# Antibody Fv design against ribosome-binding factor A

Target, ribosome-binding factor A from a Clostridiales bacterium: MSERILRVNSEIQKAISYIIANEIKNPLIKGLITVTKVDTTADLDQCKVYLSIFEEDTKDEVFNQIKHSAGFIRRELARAVDLRKVPFLTFYLDESFAYGSKIDETINKINEDRNN

Starting Fv: VH: QVQLQQPGAELVKPGASVKLSCKASGYTFINYDMHWVKQRPGHGLEWIGEIAPDSGITNYNEKIQKKATLTADKSSSTAFMQLSSLTSEDSAVYYCARENLKTGDFVWGAGTTVTVSS VL: DILLTQSPAILSVSPGERVSFSCRASQSVSNDLHWYQQRTNGSPRLLIKYASQSVSGIPSRFSGSGSGTDFTLSINSVESEDIANYYCQQMRLYPLTFGSGTKLEIK

Structure prediction before any mutation:
């Protein structure tokens, strides 16, 4: 991966993080949402955006709302970064935080059993 | 000047397919997204989908029955919409519209009137 | 889907009068709302973008206001060439949607 694409990914990740936190203004999109990674193709055609959504009860609904906002996010991205092409955005759930939380819950239950 | 040239009319039989064209001029075709919109009397304006002409990546309206396949030919600066399995409910005016993502500006073609008739 | 409700269906005014068009969204679209004019047998023409921003080549008598769910397009002095249908469109959520339209008639 070139240093230019690494810089592009960093700029896109920062811009999308700001847009989701501050510009999306959708009351159905609640809770802690983190852009954990972006992966932009060298030709700037596509950008994969990985999201961690902390609230498990609403995760699927929040994720769907963000996907439906993809056009808005892409339009804001077009104004926020200086790229010749604005990549098409595809959103994915990053399950690494969910996996880590599940491990923590298991550890806590083991500790509770031992203390009892 | 930015222009989107569409054929005025297409007459098509039920069950057939038609490929509608939208020829762009006066701008760099691959730098702007192309949208397609259906207008049927009594049903208003309905967004069909969009295509990024450089990549060929599309996004379709998932709330309606998929009838359309969007493509683009970079060498002729032409966007296409193929409509399949046509019925009388597909009789409408179909517009292409170019979006500038940075400015929010839209430029529309004159539309193609599709008539599905036996 | 975001439903855009335009009312009334028909506005009838005299030349030189001020007219306002209403568009109400079923949920907030912030300022991601465009206004279009469509004359009989014509294609849509962008009048106002992002609720209130001017568009090059559009007469200054057209203006827009509002954000969230309630939006207004205004013509401060109607001219006979303004006879048309007027539509709002939201750009916030897929699928992109249009209002039902308001027809402007000149007495």
């Amino acid at each position: 991966m070139s240093e230019r694409i690494l810089r592009v990914n960093s700029e896109i990740q920062k811009a999308i993080s700001y847009i989701i936190a501050n510009e999306i203004k959708n009351p159905l999109i609640k809770g802690l949402i983190t852009v954990t990674k972006v992966d932009t193709t060298a030709d700037l055609d596509q950008c994969k955006v990985y999201l961690s959504i902390f609230e498990e009860d609403t995760k699927d609904e929040v994720f769907n709302q963000i996907k439906h906002s993809a056009g808005f996010i892409r339009r804001e991205l077009a104004r926020a970064v200086d790229l010749r092409k604005v990549p098409f955005l595809t959103f994915y759930l990053d399950e690494s935080f969910a996996y880590g939380s599940k491990i923590d819950e298991t550890i806590n239950k083991i500790n509770e059993d031992r203390n009892n | 000047q930015v222009q989107l040239q569409q054929p005025g009319a297409e007459l098509v039989k039920p069950g057939a397919s038609v490929k509608l064209s939208c020829k762009a001029s006066g701008y760099t075709f691959i730098n702007y997204d192309m949208h397609w919109v259906k207008q049927r009397p009594g049903h208003g304006l309905e967004w069909i989908g969009e295509i990024a002409p450089d990549s060929g990546i599309t996004n379709y309206n998932e709330k309606i029955q998929k009838k359309a396949t969007l493509t683009a030919d970079k060498s002729s600066s032409t966007a296409f919409m193929q409509l399949s399995s046509l019925t009388s409910e597909d009789s409408a005016v179909y517009y292409c519209a170019r979006e500038n993502l940075k400015t929010g500006d839209f430029v529309w073609g004159a539309g193609t009137t599709v008539t599905v008739s036996s | 889907d975001i439903l855009l409700t335009q009312s009334p269906a028909i506005l009838s005014v005299s030349p030189g009068e001020r007219v306002s068009f209403s568009c109400r969204a079923s949920q907030s679209v912030s300022n991601d709302l465009h206004w279009y004019q469509q004359r009989t047998n014509g294609s849509p023409r962008l009048l106002i973008k992002y609720a209130s921003q001017s568009v090059s080549g559009i007469p200054s008598r057209f203006s827009g206001s509002g954000s969230g769910t309630d939006f207004t397009l205004s013509i401060n002095s109607v001219e006979s060439e303004d006879i048309a249908n007027y539509y709002c469109q939201q750009m916030r959520l897929y699928p992109l949607t249009f209002g039902s339209g308001t027809k402007l008639e000149i007495k």

Numbering is sequential along each chain. Binder residues carry a VH or VL prefix, and unprefixed residues belong to the target. All structures and outcomes here are computed predictions, and none has been measured.

The site centres on a helical stretch from K67 to R79, which presents F72 and the basic residues R74, R75 and R79. On one side lie D45, Q46, the L83–V86 loop and F88, met by VH. On the other lie E23, I24 and K25, next to CDR-L3. In the starting design, VH D33 forms a salt bridge with R74, VH E99 forms another with R75, and VL Y50 hydrogen-bonds to R79. This design is the first lead, and each mutant is built on and compared with the current lead.

## VL Q27E and VL R92F

VL Q27, in CDR-L1, makes no lasting target contact. VL R92, in CDR-L3, hydrogen-bonds to the backbone of E23 and I24 and packs against I24 and F72. The VL Q27E and VL R92F pair is predicted to hurt binding.

VL E27 also stays clear of the target. VL F92 rests against N26 and F72 but cannot donate the arginine's hydrogen bonds. That loss is the likelier cause, though the edits are not separated.

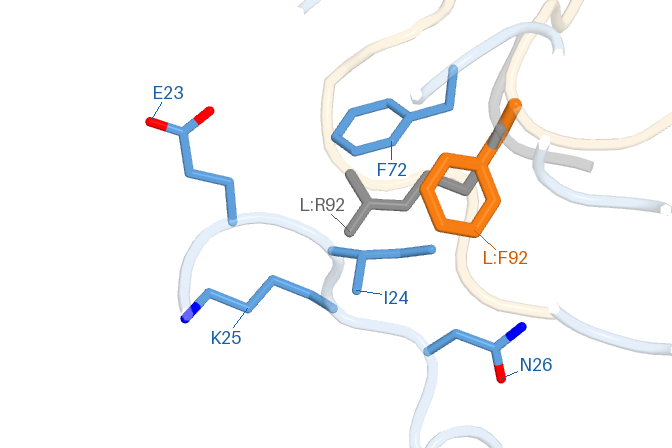
VL R92F near E23, I24, N26 and F72, with the old side chain gray, the new one orange and target residues blue. Here and below, any dashes link polar atoms that lie close in one sampled model; some don't hold up in repeat predictions, and the text doesn't count them.

## VH L101P

VH L101, in CDR-H3, packs against R74. With proline here, the mutant is predicted to bind more weakly than the current lead.

VH P101 only grazes R74, R75 and A78. Its short ring probably cannot cover the arginine's aliphatic stem as leucine does, and it may also constrain the loop.

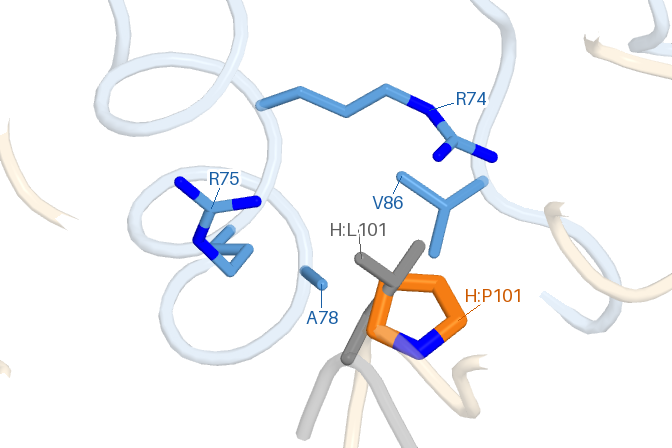
VH L101P with R74, R75, A78 and V86.

## VL R92H

This edit alone replaces the arginine that bonds to the E23 and I24 backbone. VL R92H is flagged for a predicted affinity loss.

VL H92 keeps only the packing on F72. Histidine can donate hydrogen bonds, but it seems too short to reach those carbonyls.

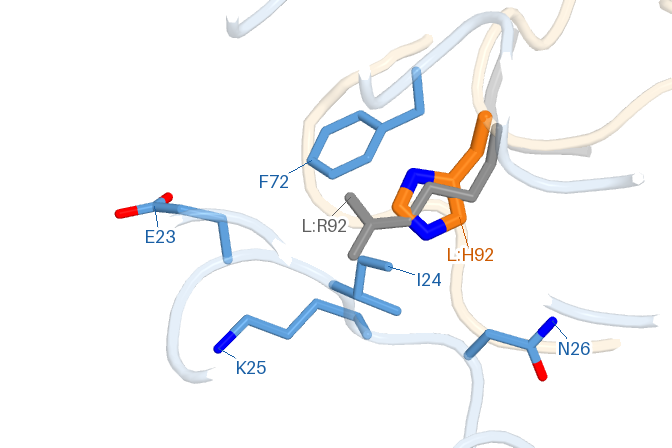
VL R92H with E23, I24 and F72.

## VH S55I

VH S55, in CDR-H2, sits against D45. The VH S55I edit hurts predicted binding.

VH I55 touches both D45 and Q46, so it adds contact without benefit. A branched hydrocarbon may be a poor neighbour for polar groups that would otherwise stay hydrated.

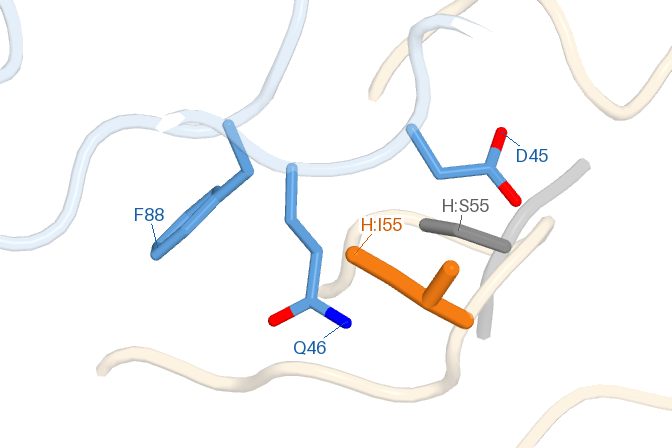
VH S55I with D45, Q46 and F88.

## VH L101W and VL Y94F

VH L101 lies on R74. VL Y94, in CDR-L3, shares a main-chain hydrogen bond with H68 and packs against H68, A70 and G71. This double mutant is predicted to bind far more weakly than the current lead.

No reliable binding arrangement emerges, so there are no new contacts to interpret. The tryptophan's bulk, the missing tyrosine hydroxyl or both could be responsible.

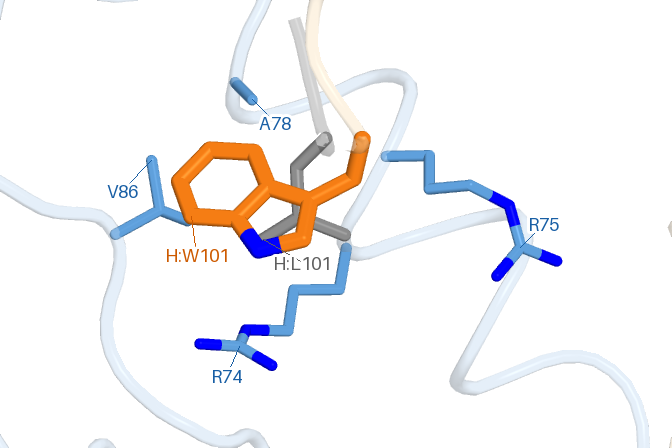
VH L101W with R74, R75, A78 and V86.

## VH D33N and VL L93S

VH D33, in CDR-H1, pairs with R74, while VL L93, in CDR-L3, packs against H68 and S69. The two edits are flagged for a large predicted affinity loss.

VH N33 gives up the salt bridge and touches F88, while VH E50 takes over pairing with R74. VL S93 trades its packing for a hydrogen bond to the H68 backbone. Elsewhere, VH K102 and VL R92 lose their bonds to L83 and E23. The disturbance appears to spread across the interface, and neither edit can be singled out.

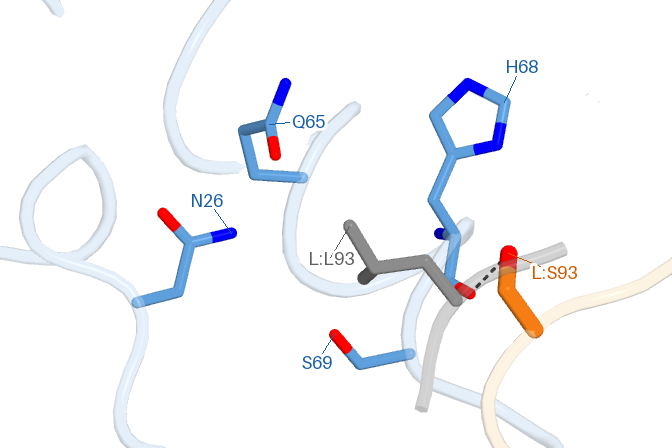
VL L93S with H68 and S69.

## VH S55T and VH T58R

Both positions are in CDR-H2, where VH S55 touches D45 and VH T58 only brushes F88. Together, the edits are predicted to hurt binding severely.

VH T55 still sits against D45, and VH R58 finds no stable partner. The contacts do not explain so large a drop.

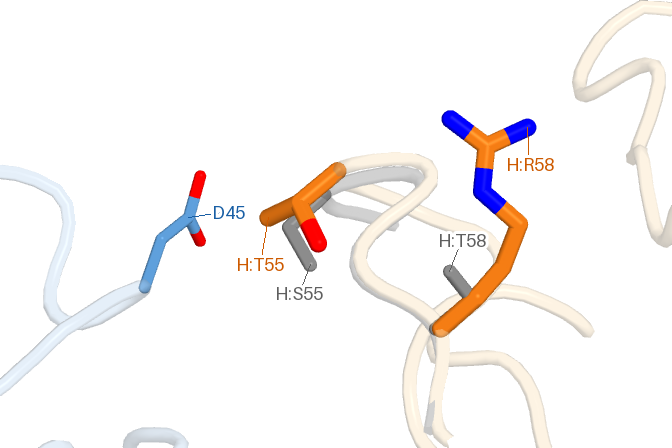
VH S55T and VH T58R with D45.

## VH D54N

VH D54, in CDR-H2, packs and forms a salt bridge with K85, but it also lies close to the like charge of D45. The asparagine mutant is predicted to bind about as strongly as the current lead, which stays in place.

VH N54 hydrogen-bonds to D45 and loses K85. Relief from repulsion plausibly offsets the lost salt bridge.

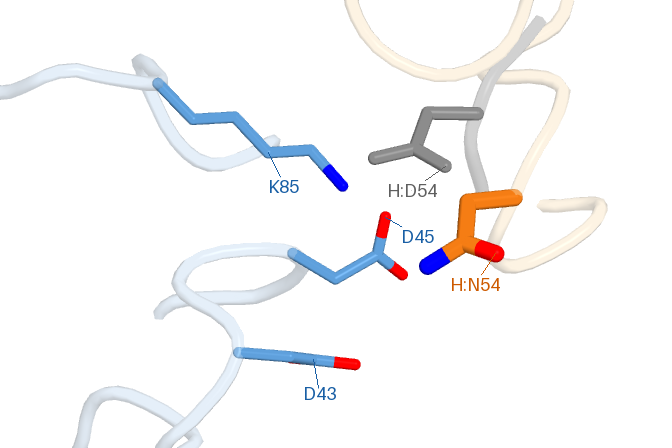
VH D54N with D43, D45 and K85.

## VL R92Y

Tyrosine replaces the arginine that holds the E23 and I24 backbone and touches F72. VL R92Y is flagged for a predicted drop in affinity.

VL Y92 keeps F72 and bonds to the backbone of K25 and N26 instead. Phenylalanine, histidine and tyrosine all lose the original bonds, which suggests that arginine's reach and charged tip suit this loop better than a ring does.

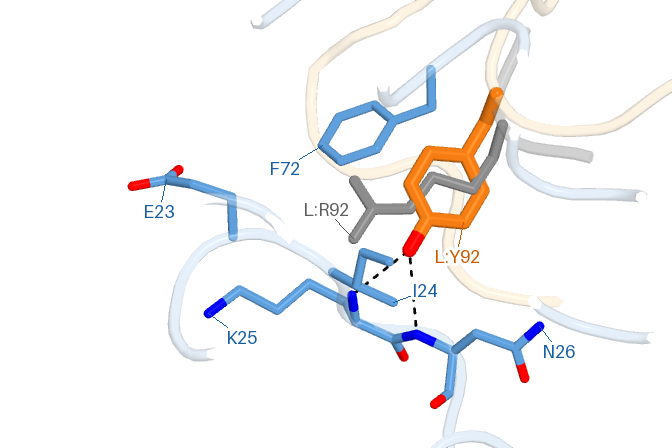
VL R92Y with E23, I24, K25, N26 and F72.

## VH D54S

Serine replaces the aspartate that attracts K85 and repels D45. The VH D54S edit is predicted to help binding, and this mutant becomes the current lead.

VH S54 hydrogen-bonds to both D45 and K85, and VH L101 gains packing on V86. A small hydroxyl can donate to the acid and accept from the base, so it probably satisfies both without repelling either. Asparagine engages only D45.

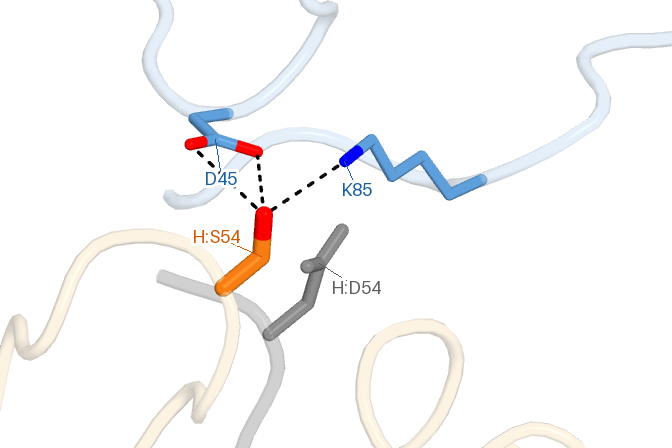
VH D54S with D45 and K85.

## VH A52M

VH A52, in CDR-H2, makes only marginal contact with F88. With methionine here, predicted binding is about equal to that of the current lead, and the edit is not kept.

VH M52 reaches D45, K85 and F88. The extra packing may be cancelled by the cost of ordering a flexible side chain beside charged groups.

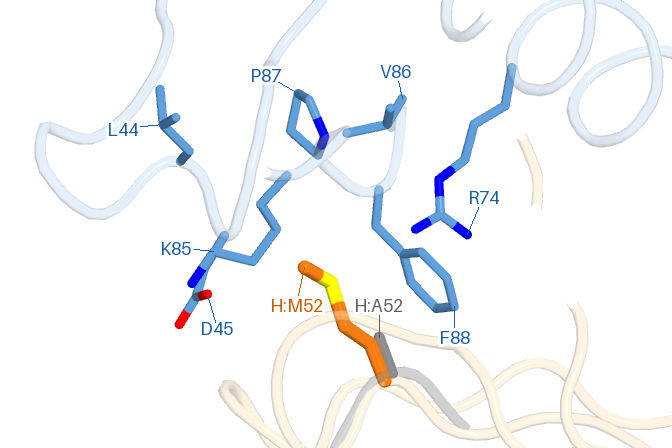
VH A52M with D45, K85 and F88.

## VL Y94H

VL Y94 bonds to the H68 main chain and lies across H68, A70 and G71. VL Y94H draws a flag for lower predicted affinity.

VL H94 keeps the H68 contacts but no longer covers A70 and G71. These small residues leave the helix surface exposed, and the larger tyrosine ring likely fits it better.

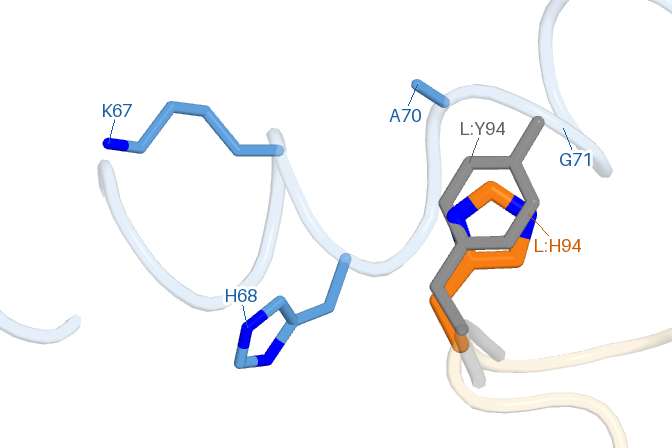
VL Y94H with H68, A70 and G71.

## VH S54R

VH S54 hydrogen-bonds to both D45 and K85. The VH S54R edit is predicted to hurt binding.

VH R54 forms a salt bridge with D45 but brings positive charge close to K85, and VH L101 loses V86. This mirrors the aspartate: either charge appears to gain one neighbour at the expense of the other.

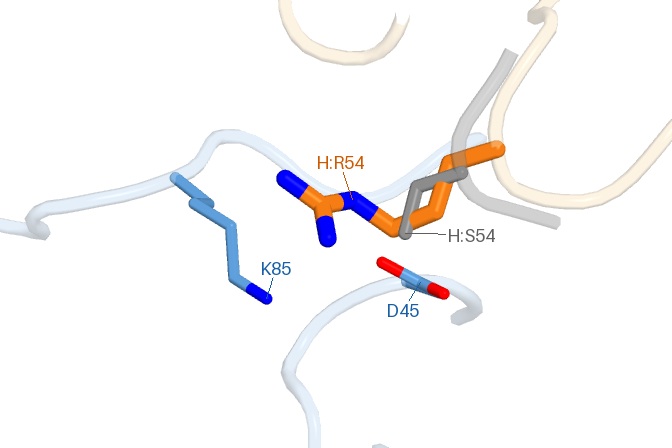
VH S54R with D45 and K85.

## VH L101E

In the current lead, VH L101 packs against R74 and V86. The glutamate mutant is predicted to bind far more weakly.

VH E101 forms a salt bridge with R74 but loses the leucine's packing. R74 already pairs with VH D33, so another acid probably adds little while being costly to bury. Along with the proline result, this points to a need for nonpolar cover.

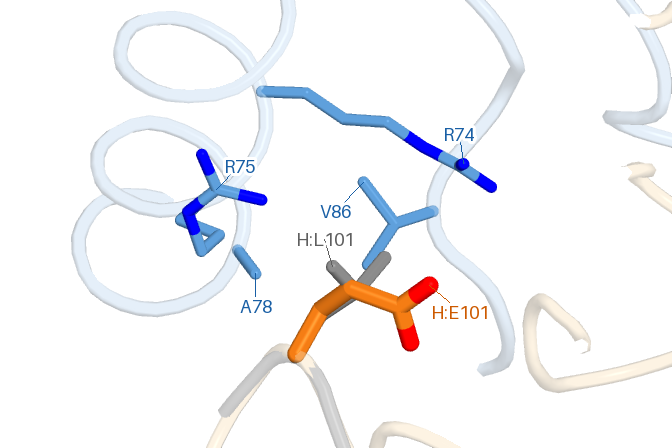
VH L101E with R74 and V86.

## VH K102D

VH K102, in CDR-H3, packs against A78 and hydrogen-bonds to the L83 backbone. VH K102D is flagged for a large loss of predicted affinity.

VH D102 makes only glancing contact with A78 and R79. It lacks lysine's length and donor group, and its charge is likely unwelcome near the carbonyls at the end of the helix.

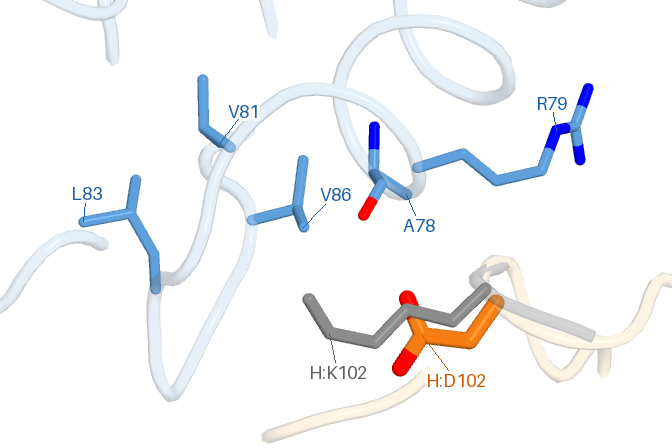
VH K102D with A78, R79 and L83.

## VL D32R and VL L96R

VL D32, in CDR-L1, packs against F72, and VL L96, in CDR-L3, lightly touches R75. The pair of arginines is predicted to hurt binding badly.

The model settles on no trustworthy complex. Extra bulk and positive charge facing an arginine-rich helix are plausible causes, but each edit's share is unknown.

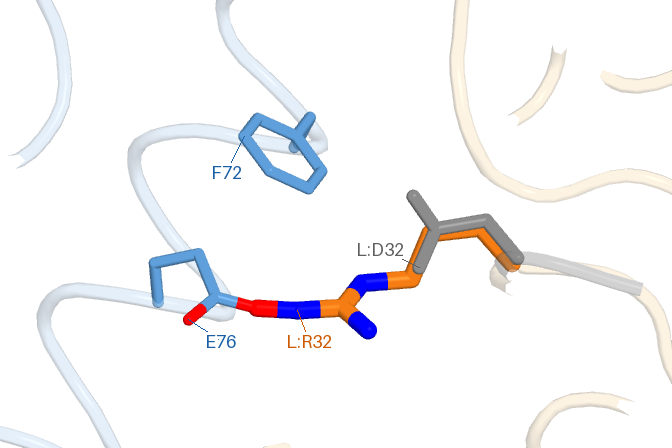
VL D32R with F72 and E76.

## VH I57G and VL M91F

VH I57, in CDR-H2, packs against Q46 and F88. VL M91, in CDR-L3, lies against R75 and hydrogen-bonds to it through its own backbone. This mutant is predicted to bind more strongly than the current lead, and both edits are carried forward.

VL F91 keeps both R75 contacts, and its ring may offer a cation–π interaction. VH G57 nearly leaves the target, while VH A52 now packs on F88 and VH S55 on Q46, perhaps because CDR-H2 settles closer. Those two contacts also appear with VH L101E, however, so they cannot explain the gain alone. Neither edit can be credited individually.

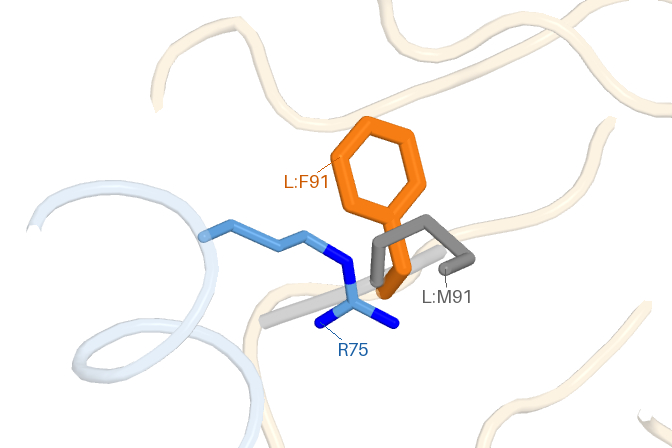
VL M91F with R75.

## The resulting design

The best design overall carries VH D54S, VH I57G and VL M91F. It is predicted to bind far better than the starting Fv, with a confidently modelled interface.

Final Fv: VH: QVQLQQPGAELVKPGASVKLSCKASGYTFINYDMHWVKQRPGHGLEWIGEIAPSSGGTNYNEKIQKKATLTADKSSSTAFMQLSSLTSEDSAVYYCARENLKTGDFVWGAGTTVTVSS VL: DILLTQSPAILSVSPGERVSFSCRASQSVSNDLHWYQQRTNGSPRLLIKYASQSVSGIPSRFSGSGSGTDFTLSINSVESEDIANYYCQQFRLYPLTFGSGTKLEIK

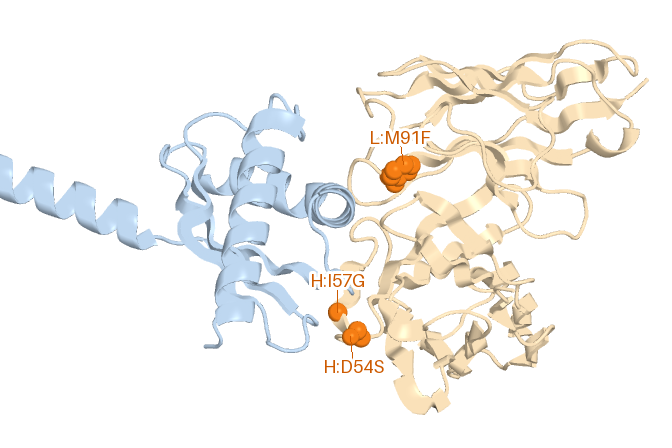
The final complex, with the target pale blue, the binder pale orange and side chains that differ from the start as orange spheres.

## What this target wants

The predictions favor a binder that meets the basic helix with both charge pairing and packing. VH D33 and VH E99 pair with R74 and R75, and VL Y50 bonds to R79, though none of these is tested alone. VH 101 prefers leucine's nonpolar cover over R74 and V86 to proline or an acid. VH 102 prefers lysine, which reaches the L83 backbone, to aspartate.

In CDR-L3, they favor arginine at VL 92 for the E23–I24 backbone and tyrosine at VL 94 over A70 and G71. Phenylalanine at VL 91 is supported only together with glycine at VH 57.

Beside D45 and K85, they favor small, neutral hydrogen-bonding side chains, with serine at both VH 54 and VH 55. They disfavor charge at VH 54, hydrophobic bulk at VH 55, rings at VL 92 and paired arginines at VL 32 and VL 96. On this surface, a new contact or salt bridge is often worth less than the interaction it displaces.